# Designing a minibinder against a Clostridium DUF5348 protein

The target is a DUF5348 domain-containing protein from Clostridium.

Target sequence: MKFYKNDMGRYESEDGKVYFSSGHPVKYYHSELGVWLEGRIEHDGKDYYFFNPNGSHLPLYEGVELQDNRKDTY

Starting minibinder sequence: GIHFRTFLLSKNIAVKVVREKGRAVATIYKKKDSPHTQLGIDYIKSQLRNILPGVRITVEQPKDFDKIPVNEPYKPGIFRKFINWLKSLQ

This is the structural model for those sequences.
């Protein structure tokens, strides 16, 4: 689903019902490669970004495609 | 034997892989330098290192990206084909 920055500076789904807090596991859709990349949402004190443990960080942007990747294990 | 292919993985990323008797060299070609393209390159590096341990990886931004000889042109599913081919080299 696509996410957009709200008035409080947090990215939320187009319908406003979903958002991810800092540290939340997500998948990011990399449109050039056509793949979902695993990582998490982070905040650097100024803005949110996608943290990829294997590489570069990506500042979030309007219309970014994210999915929840939290694994509910007990 | 020598195993060699060049994949066009997107409009902005091509990868040449040469495998010869347990030695692998990969050259990643980027058309543009952007955070989005770099993230894709980092993912490609991770996959290469995971599938071909010890692979030597270089990243280049050639002047004439569109003239790179390509064995495997871009099409839907090309990234999966690339990964499957890499695994066949193990």

All structures and changes in binding described here come from prediction, not from measurement.

Design 1. The substitution p.Ala14Ile, in the binder's second strand, leaves predicted binding essentially unchanged. Isoleucine is larger and more hydrophobic than alanine, but neither makes a lasting contact with the target from here, so the added bulk appears to contribute nothing to the interface. The starting design remains the baseline.

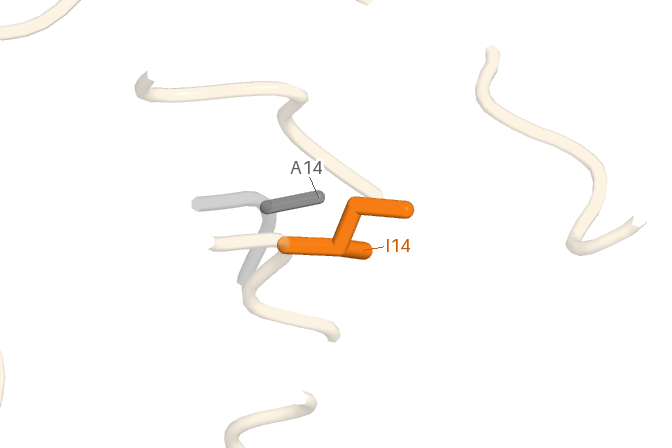
Close-up of p.Ala14Ile, with the old side chain in gray and the new one in orange; target residues, blue in these close-ups, are too distant to be drawn here. These views use one predicted model apiece and draw its polar contacts as dashes; the text follows the consensus of the predictions, so the two can differ.

Design 2. With p.Tyr43Phe, in the first helix, the binder is predicted to bind about as tightly as before. Tyrosine rests against the target's Val35 and Leu37, and phenylalanine does the same. These nonpolar strand residues seem to need only the ring, with little use for its hydroxyl. The baseline keeps Tyr43.

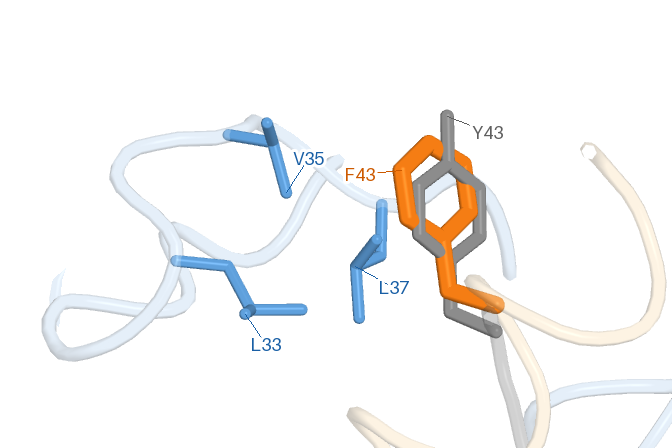
The p.Tyr43Phe substitution beside target residues Leu33, Val35 and Leu37.

Design 3. Also in the first helix, p.Gln38Glu comes out level in the prediction. Glutamine only grazes the target's Ser56, as does the similarly sized glutamate. A negative charge at this edge of the interface apparently makes little difference, and it is not carried forward.

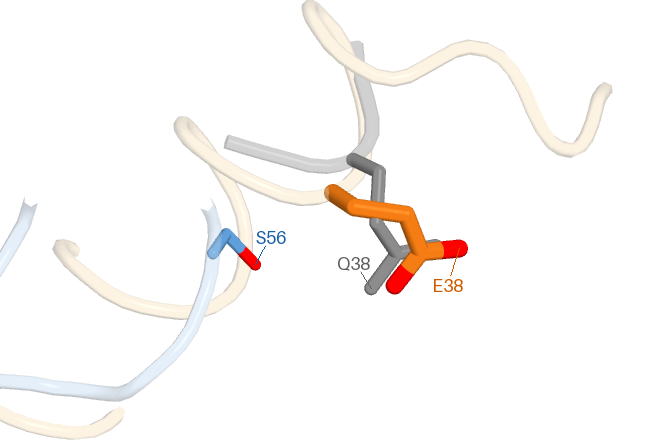
Close-up of p.Gln38Glu with the target's Ser56.

Design 4. Farther along that helix, p.Ser46Asn brings neither a predicted gain nor a loss. Serine is just within reach of the target's Asn54. Asparagine offers an amide that could form hydrogen bonds, yet the contact stays marginal in the model. The binder retains Ser46.

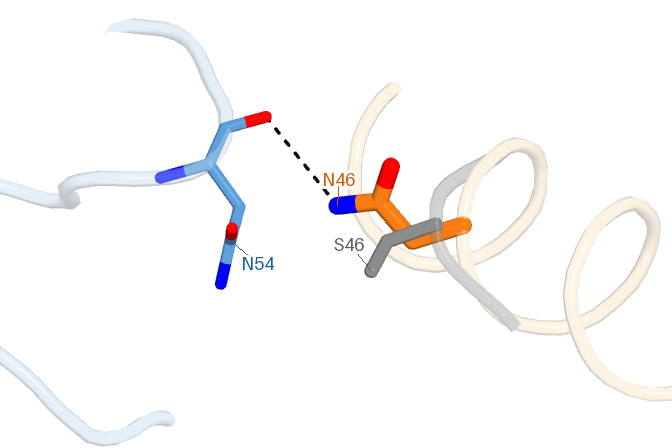
The site of p.Ser46Asn, shown with target residue Asn54.

Design 5. In the second strand, p.Ile13Val is about equal to the baseline by the score. Isoleucine brushes Leu33, in a target loop, while valine, a carbon smaller, has no regular contact with the target. So faint a touch is probably worth little. The baseline stays as it is.

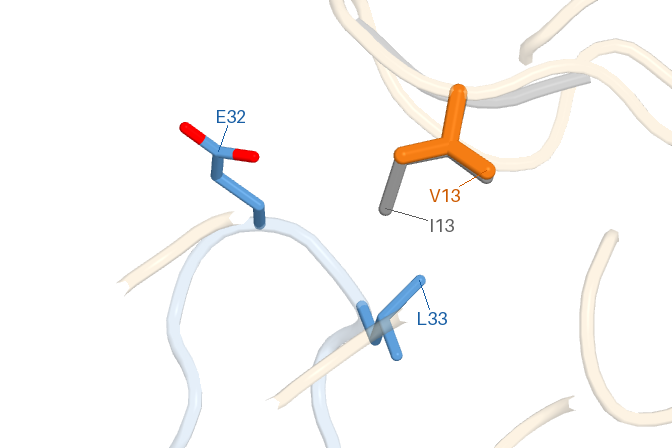
The p.Ile13Val substitution near the target's Glu32 and Leu33.

Design 6. After p.Ile44Leu, in the first helix, predicted binding is unchanged. Isoleucine sits against the target's Leu33, whereas leucine, equally large but branched differently, does not maintain that contact. This particular packing therefore looks dispensable, at least while the side chain remains hydrophobic. Ile44 stays in the binder.

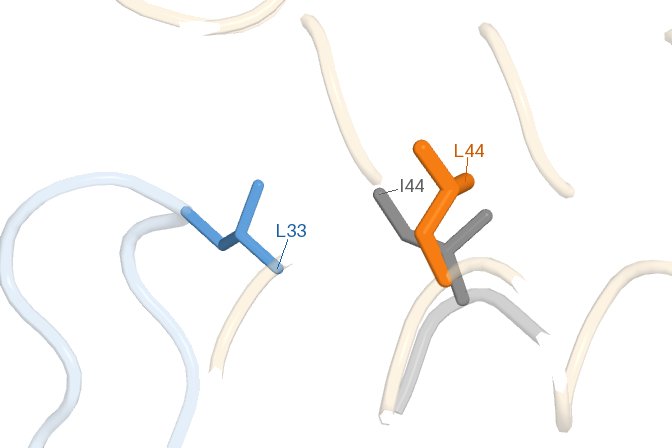
Close-up of p.Ile44Leu with target residue Leu33.

Design 7. The substitution p.His36Lys, early in the first helix, improves predicted binding. Histidine hydrogen-bonds to the target's Tyr28, lies against its Tyr28, His30 and Glu32, and makes a backbone hydrogen bond to His30. Lysine keeps the packing and backbone bond with His30, gives up the other contacts and adds a hydrogen bond to the target's Ser31. Its flexible chain may reach that loop more easily, and its positive charge may suit the nearby Glu32, although no salt bridge is seen. This design becomes the baseline.

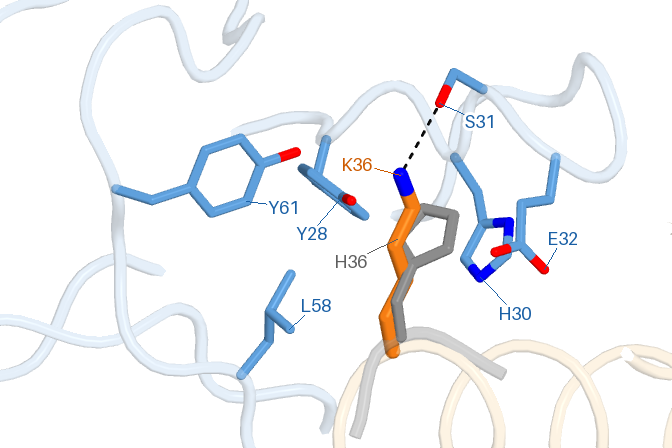
The p.His36Lys substitution among target residues Tyr28, His30, Ser31, Glu32, Leu58 and Tyr61.

Design 8. A helical turn away, p.Leu39Glu causes a large predicted loss. Leucine nestles among the target's Tyr28, His30, Leu37, Phe50, Asn52 and Leu58, a strand surface rich in rings and nonpolar side chains. With glutamate, the prediction finds no reliable placement for the binder, so there are no new contacts to interpret. The likely problem is the cost of taking a charged group out of water and pressing it into this patch. The baseline keeps Leu39.

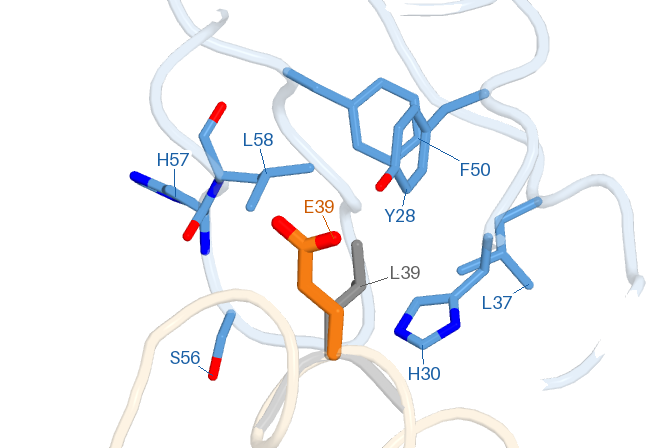
The p.Leu39Glu variant laid onto the baseline's pose, with target residues including Tyr28, His30, Leu37, Phe50 and Leu58.

Design 9. With p.Ile44Lys, the binder is predicted to bind far more weakly. Isoleucine meets the target's Leu33, but the lysine variant cannot be positioned on the target with any certainty. Losing that contact is unlikely to be the whole cause, because leucine loses it harmlessly in design 6. More plausibly, this helix position tolerates a change of hydrophobic shape but not a long, charged side chain. The substitution is dropped.

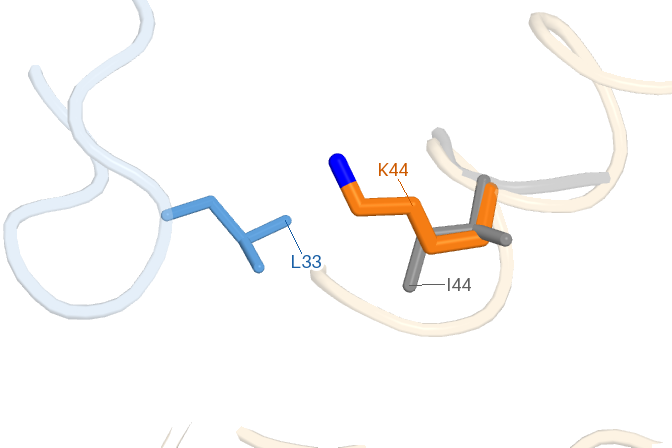
The p.Ile44Lys variant superimposed on the baseline's pose, beside the target's Leu33.

Design 10. Repeating p.Tyr43Phe, now with Lys36 in the binder, leaves predicted binding unchanged. Either ring covers the target's Val35 and Leu37, so the lysine farther up the helix does not seem to alter what this position needs. Tyrosine is retained.

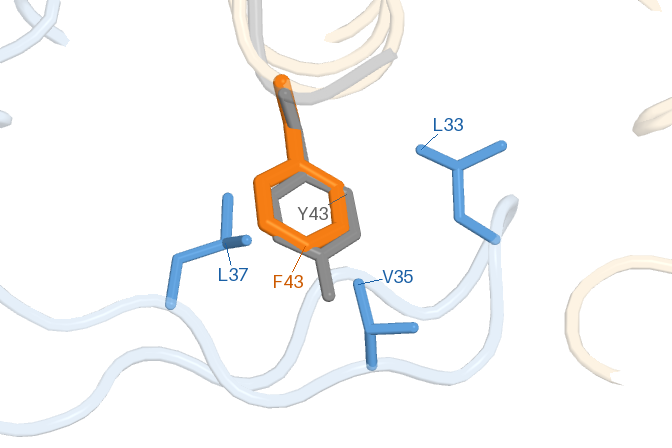
Close-up of p.Tyr43Phe with the target's Leu33, Val35 and Leu37.

Design 11. In the first strand, p.Leu8Gln comes out about even with the baseline in the prediction. Neither the hydrophobic leucine nor the polar glutamine engages the target consistently, which may be why such a change in character goes unnoticed. It is not adopted.

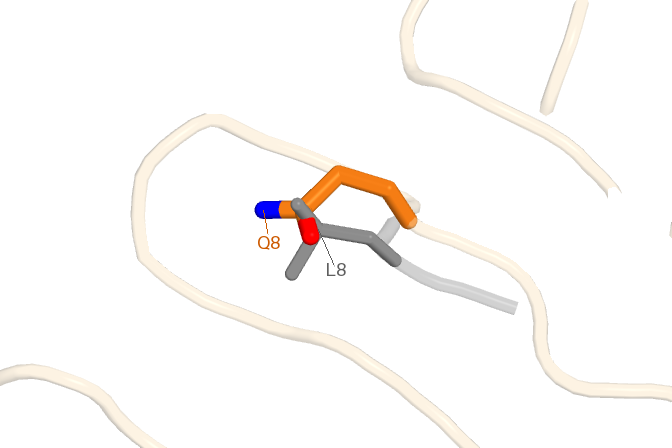
The site of p.Leu8Gln, with no target residue near enough to be drawn.

Design 12. Next door, p.Leu9Arg produces no appreciable change in predicted binding. Leucine lightly touches the target's Glu32 and Leu33, while arginine finds no stable partner, despite the acidic residue in that loop. Elsewhere, the binder's Lys11 and Asn12 gain backbone hydrogen bonds to target Glu32, and its Tyr43 gains packing with target Leu33, but its Phe79 loses contact with target Val35. These adjustments may offset one another. The baseline keeps Leu9.

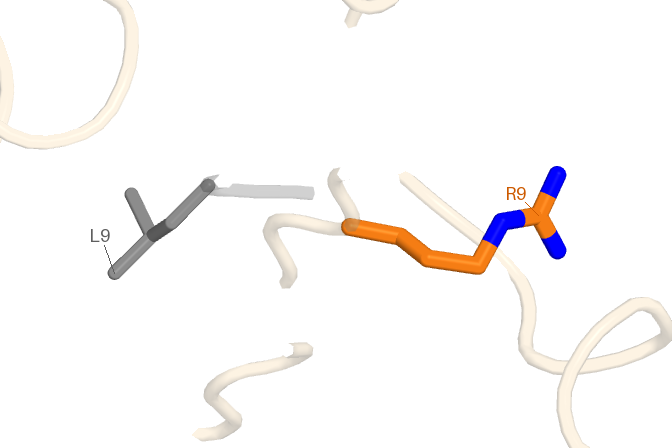
Close-up of p.Leu9Arg with the old binder laid onto the new pose and no target residue close enough to show.

Design 13. The substitution p.Gly40Ala, in the first helix, is on a par with the baseline by the score. In this comparison glycine only skims the target's His30 and Leu33, and alanine settles against both. There is evidently room for a methyl group, but extra contact does not automatically bring a predicted gain. The binder keeps Gly40.

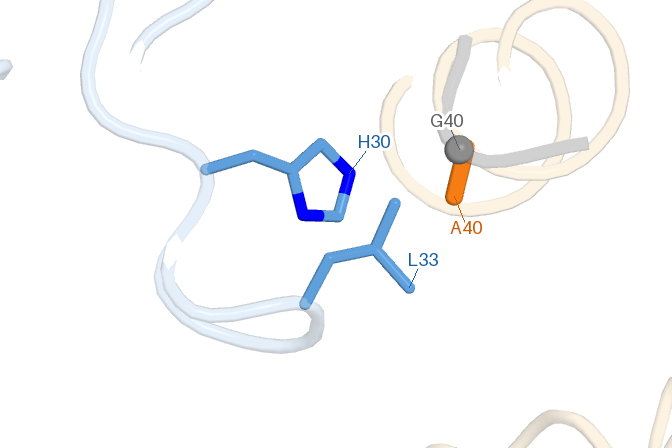
The p.Gly40Ala substitution with target residues His30 and Leu33.

Design 14. In the second helix, p.Phe79Tyr leaves predicted binding much as it is. Phenylalanine leans on the target's Leu33 and Val35, whereas tyrosine holds on to Val35 alone. An aromatic ring beside this hydrophobic patch seems sufficient, with or without a hydroxyl. Phe79 remains in the baseline.

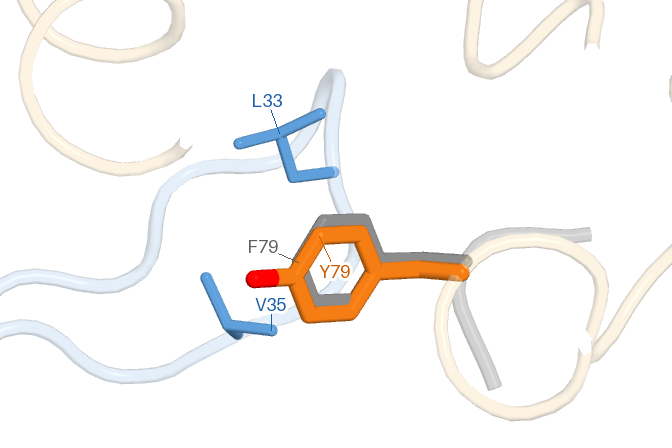
Close-up of p.Phe79Tyr beside the target's Leu33 and Val35.

Design 15. With p.Thr37Ile, in the first helix, the design comes out ahead in the prediction. Neither threonine nor isoleucine has a persistent contact with the target, so the contacts do not explain the gain. Isoleucine is more hydrophobic and generally better suited to a helix, and it might steady the segment carrying the binder's Lys36 and Leu39, but that is conjecture. The new baseline carries both Lys36 and Ile37.

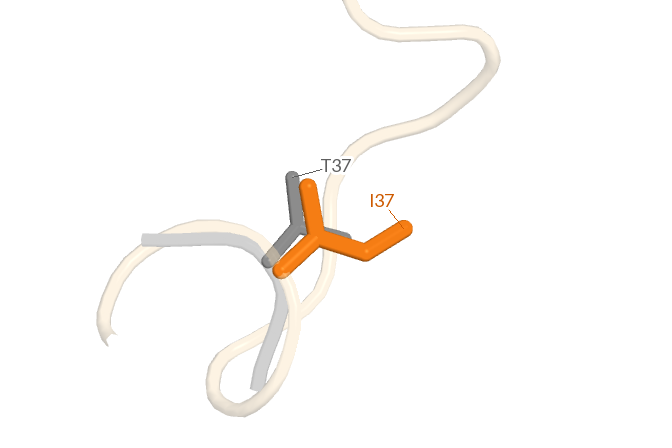
The p.Thr37Ile substitution, with no target residue within drawing distance.

Design 16. The substitution p.Leu39Asp sharply reduces predicted binding. Of leucine's broad contact with the target's Tyr28, His30, Leu37, Phe50, Asn52 and Leu58, aspartate preserves only the part with Leu58, and the binder shifts position. Its Ile13 and Ile37 now meet target Glu32, but its Pro35 leaves target Pro59, and its Lys36 loses both packing and the backbone hydrogen bond with target His30. Together with design 8, this suggests that the patch accommodates a negative charge poorly, whether the side chain is short or long. Leu39 stays.

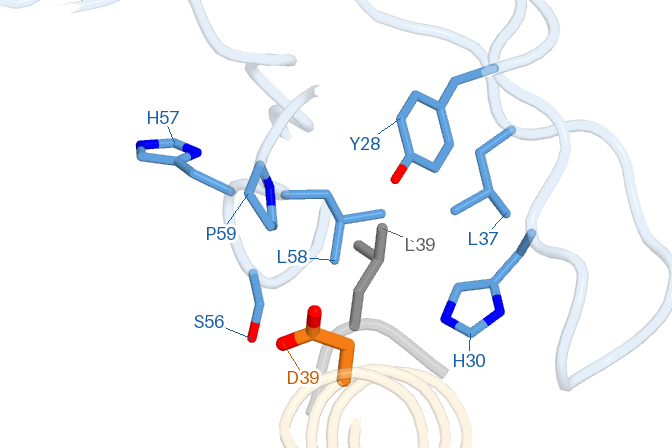
Close-up of p.Leu39Asp with target residues Tyr28, His30, Leu37, Ser56, His57, Leu58 and Pro59.

Design 17. In the same helix, p.Asp42Gln is inferior to the baseline by the score. Aspartate forms a hydrogen bond with Ser56 on a target strand, which glutamine scarcely contacts. Glutamine can form hydrogen bonds too, so the shorter reach or the charge of aspartate probably makes it the better partner for this serine. The binder retains Asp42.

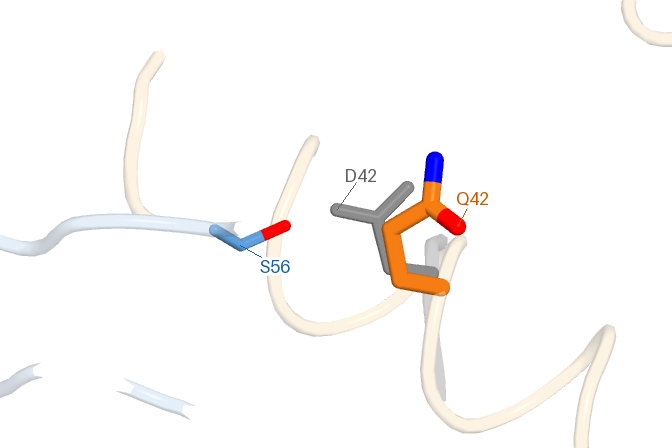
The p.Asp42Gln substitution next to the target's Ser56.

Design 18. On the baseline containing Lys36 and Ile37, p.Tyr43Phe makes no real difference to predicted binding. Here tyrosine reaches the target's Leu33 as well as Val35 and Leu37, while phenylalanine contacts just Val35 and Leu37. The additional touch on Leu33 appears to matter little, and tyrosine stays.

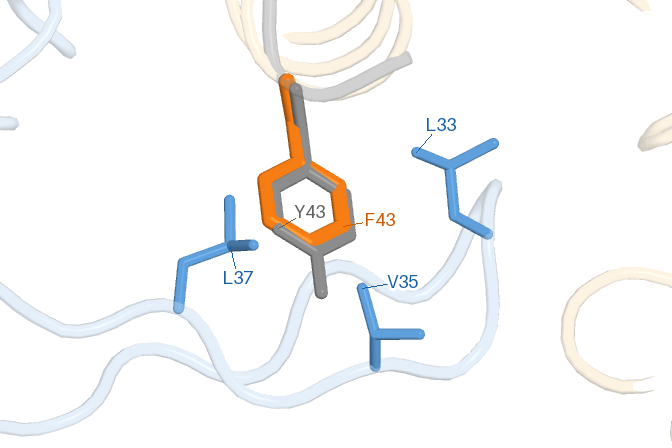
The site of p.Tyr43Phe, with target residues Leu33, Val35 and Leu37.

Design 19. With p.Lys36Arg, the binder is predicted to bind more weakly. Arginine preserves the packing and backbone hydrogen bond with the target's His30, but lacks lysine's hydrogen bond to Ser31. The binder's Pro35 also loses contact with the target's Pro59. Positive charge alone thus seems insufficient: lysine's compact tip may fit this loop better than either arginine's broad guanidinium group or the original histidine ring. Lys36 is kept.

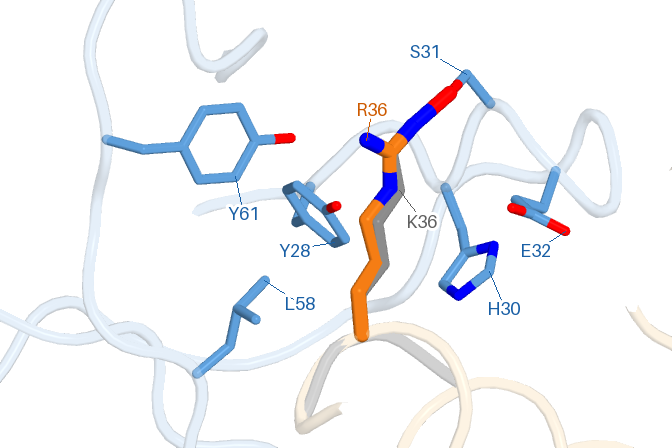
Close-up of p.Lys36Arg among the target's Tyr28, His30, Ser31, Glu32, Leu58 and Tyr61.

The best design overall is design 15, which combines p.His36Lys and p.Thr37Ile. It comes out far ahead of the starting minibinder in the prediction, and its interface is modelled with confidence.

Final sequence: GIHFRTFLLSKNIAVKVVREKGRAVATIYKKKDSPKIQLGIDYIKSQLRNILPGVRITVEQPKDFDKIPVNEPYKPGIFRKFINWLKSLQ

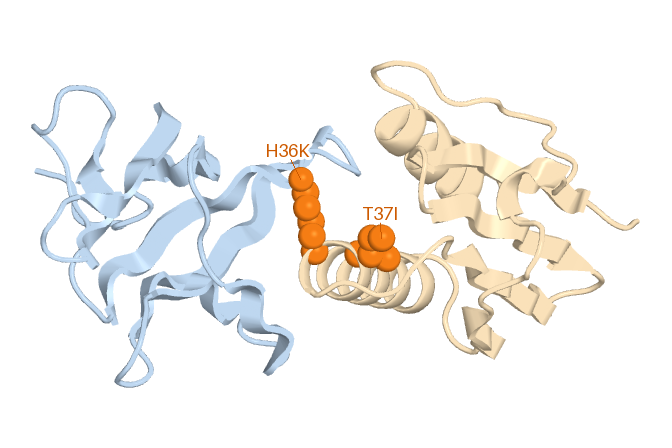
The whole final complex, with the target in pale blue, the binder in pale orange and the side chains that differ from the start as orange spheres.

Against this target, the predictions favor a helix that lays hydrophobic side chains across the target's strands and the neighboring loop. The binder's Leu39 is central, sitting among target Tyr28, His30, Leu37, Phe50, Asn52 and Leu58. Binder positions 43 and 79 cover the patch formed by target Leu33, Val35 and Leu37, and each accepts tyrosine or phenylalanine. Position 44 is suited by isoleucine or leucine, and position 40 by glycine or alanine.

Around that center, the predictions favor particular polar partners: binder Lys36 for the target's His30 and Ser31, and binder Asp42 for its Ser56. They also prefer isoleucine to threonine at binder position 37, without a direct contact to account for it. In the final model, binder Ser10 and Asn12 hydrogen-bond to target Glu32 and binder Pro35 rests on target Pro59, although no substitution tests those positions.

The changes to avoid, by these predictions, are above all an acidic residue at binder position 39 or lysine at 44, followed by arginine at 36 and glutamine at 42. The substitutions tried at peripheral positions 8, 9, 13, 14, 38 and 46 make little difference. The favored binder keeps its contact center hydrophobic and borders it with polar side chains whose length and shape match their hydrogen-bond partners.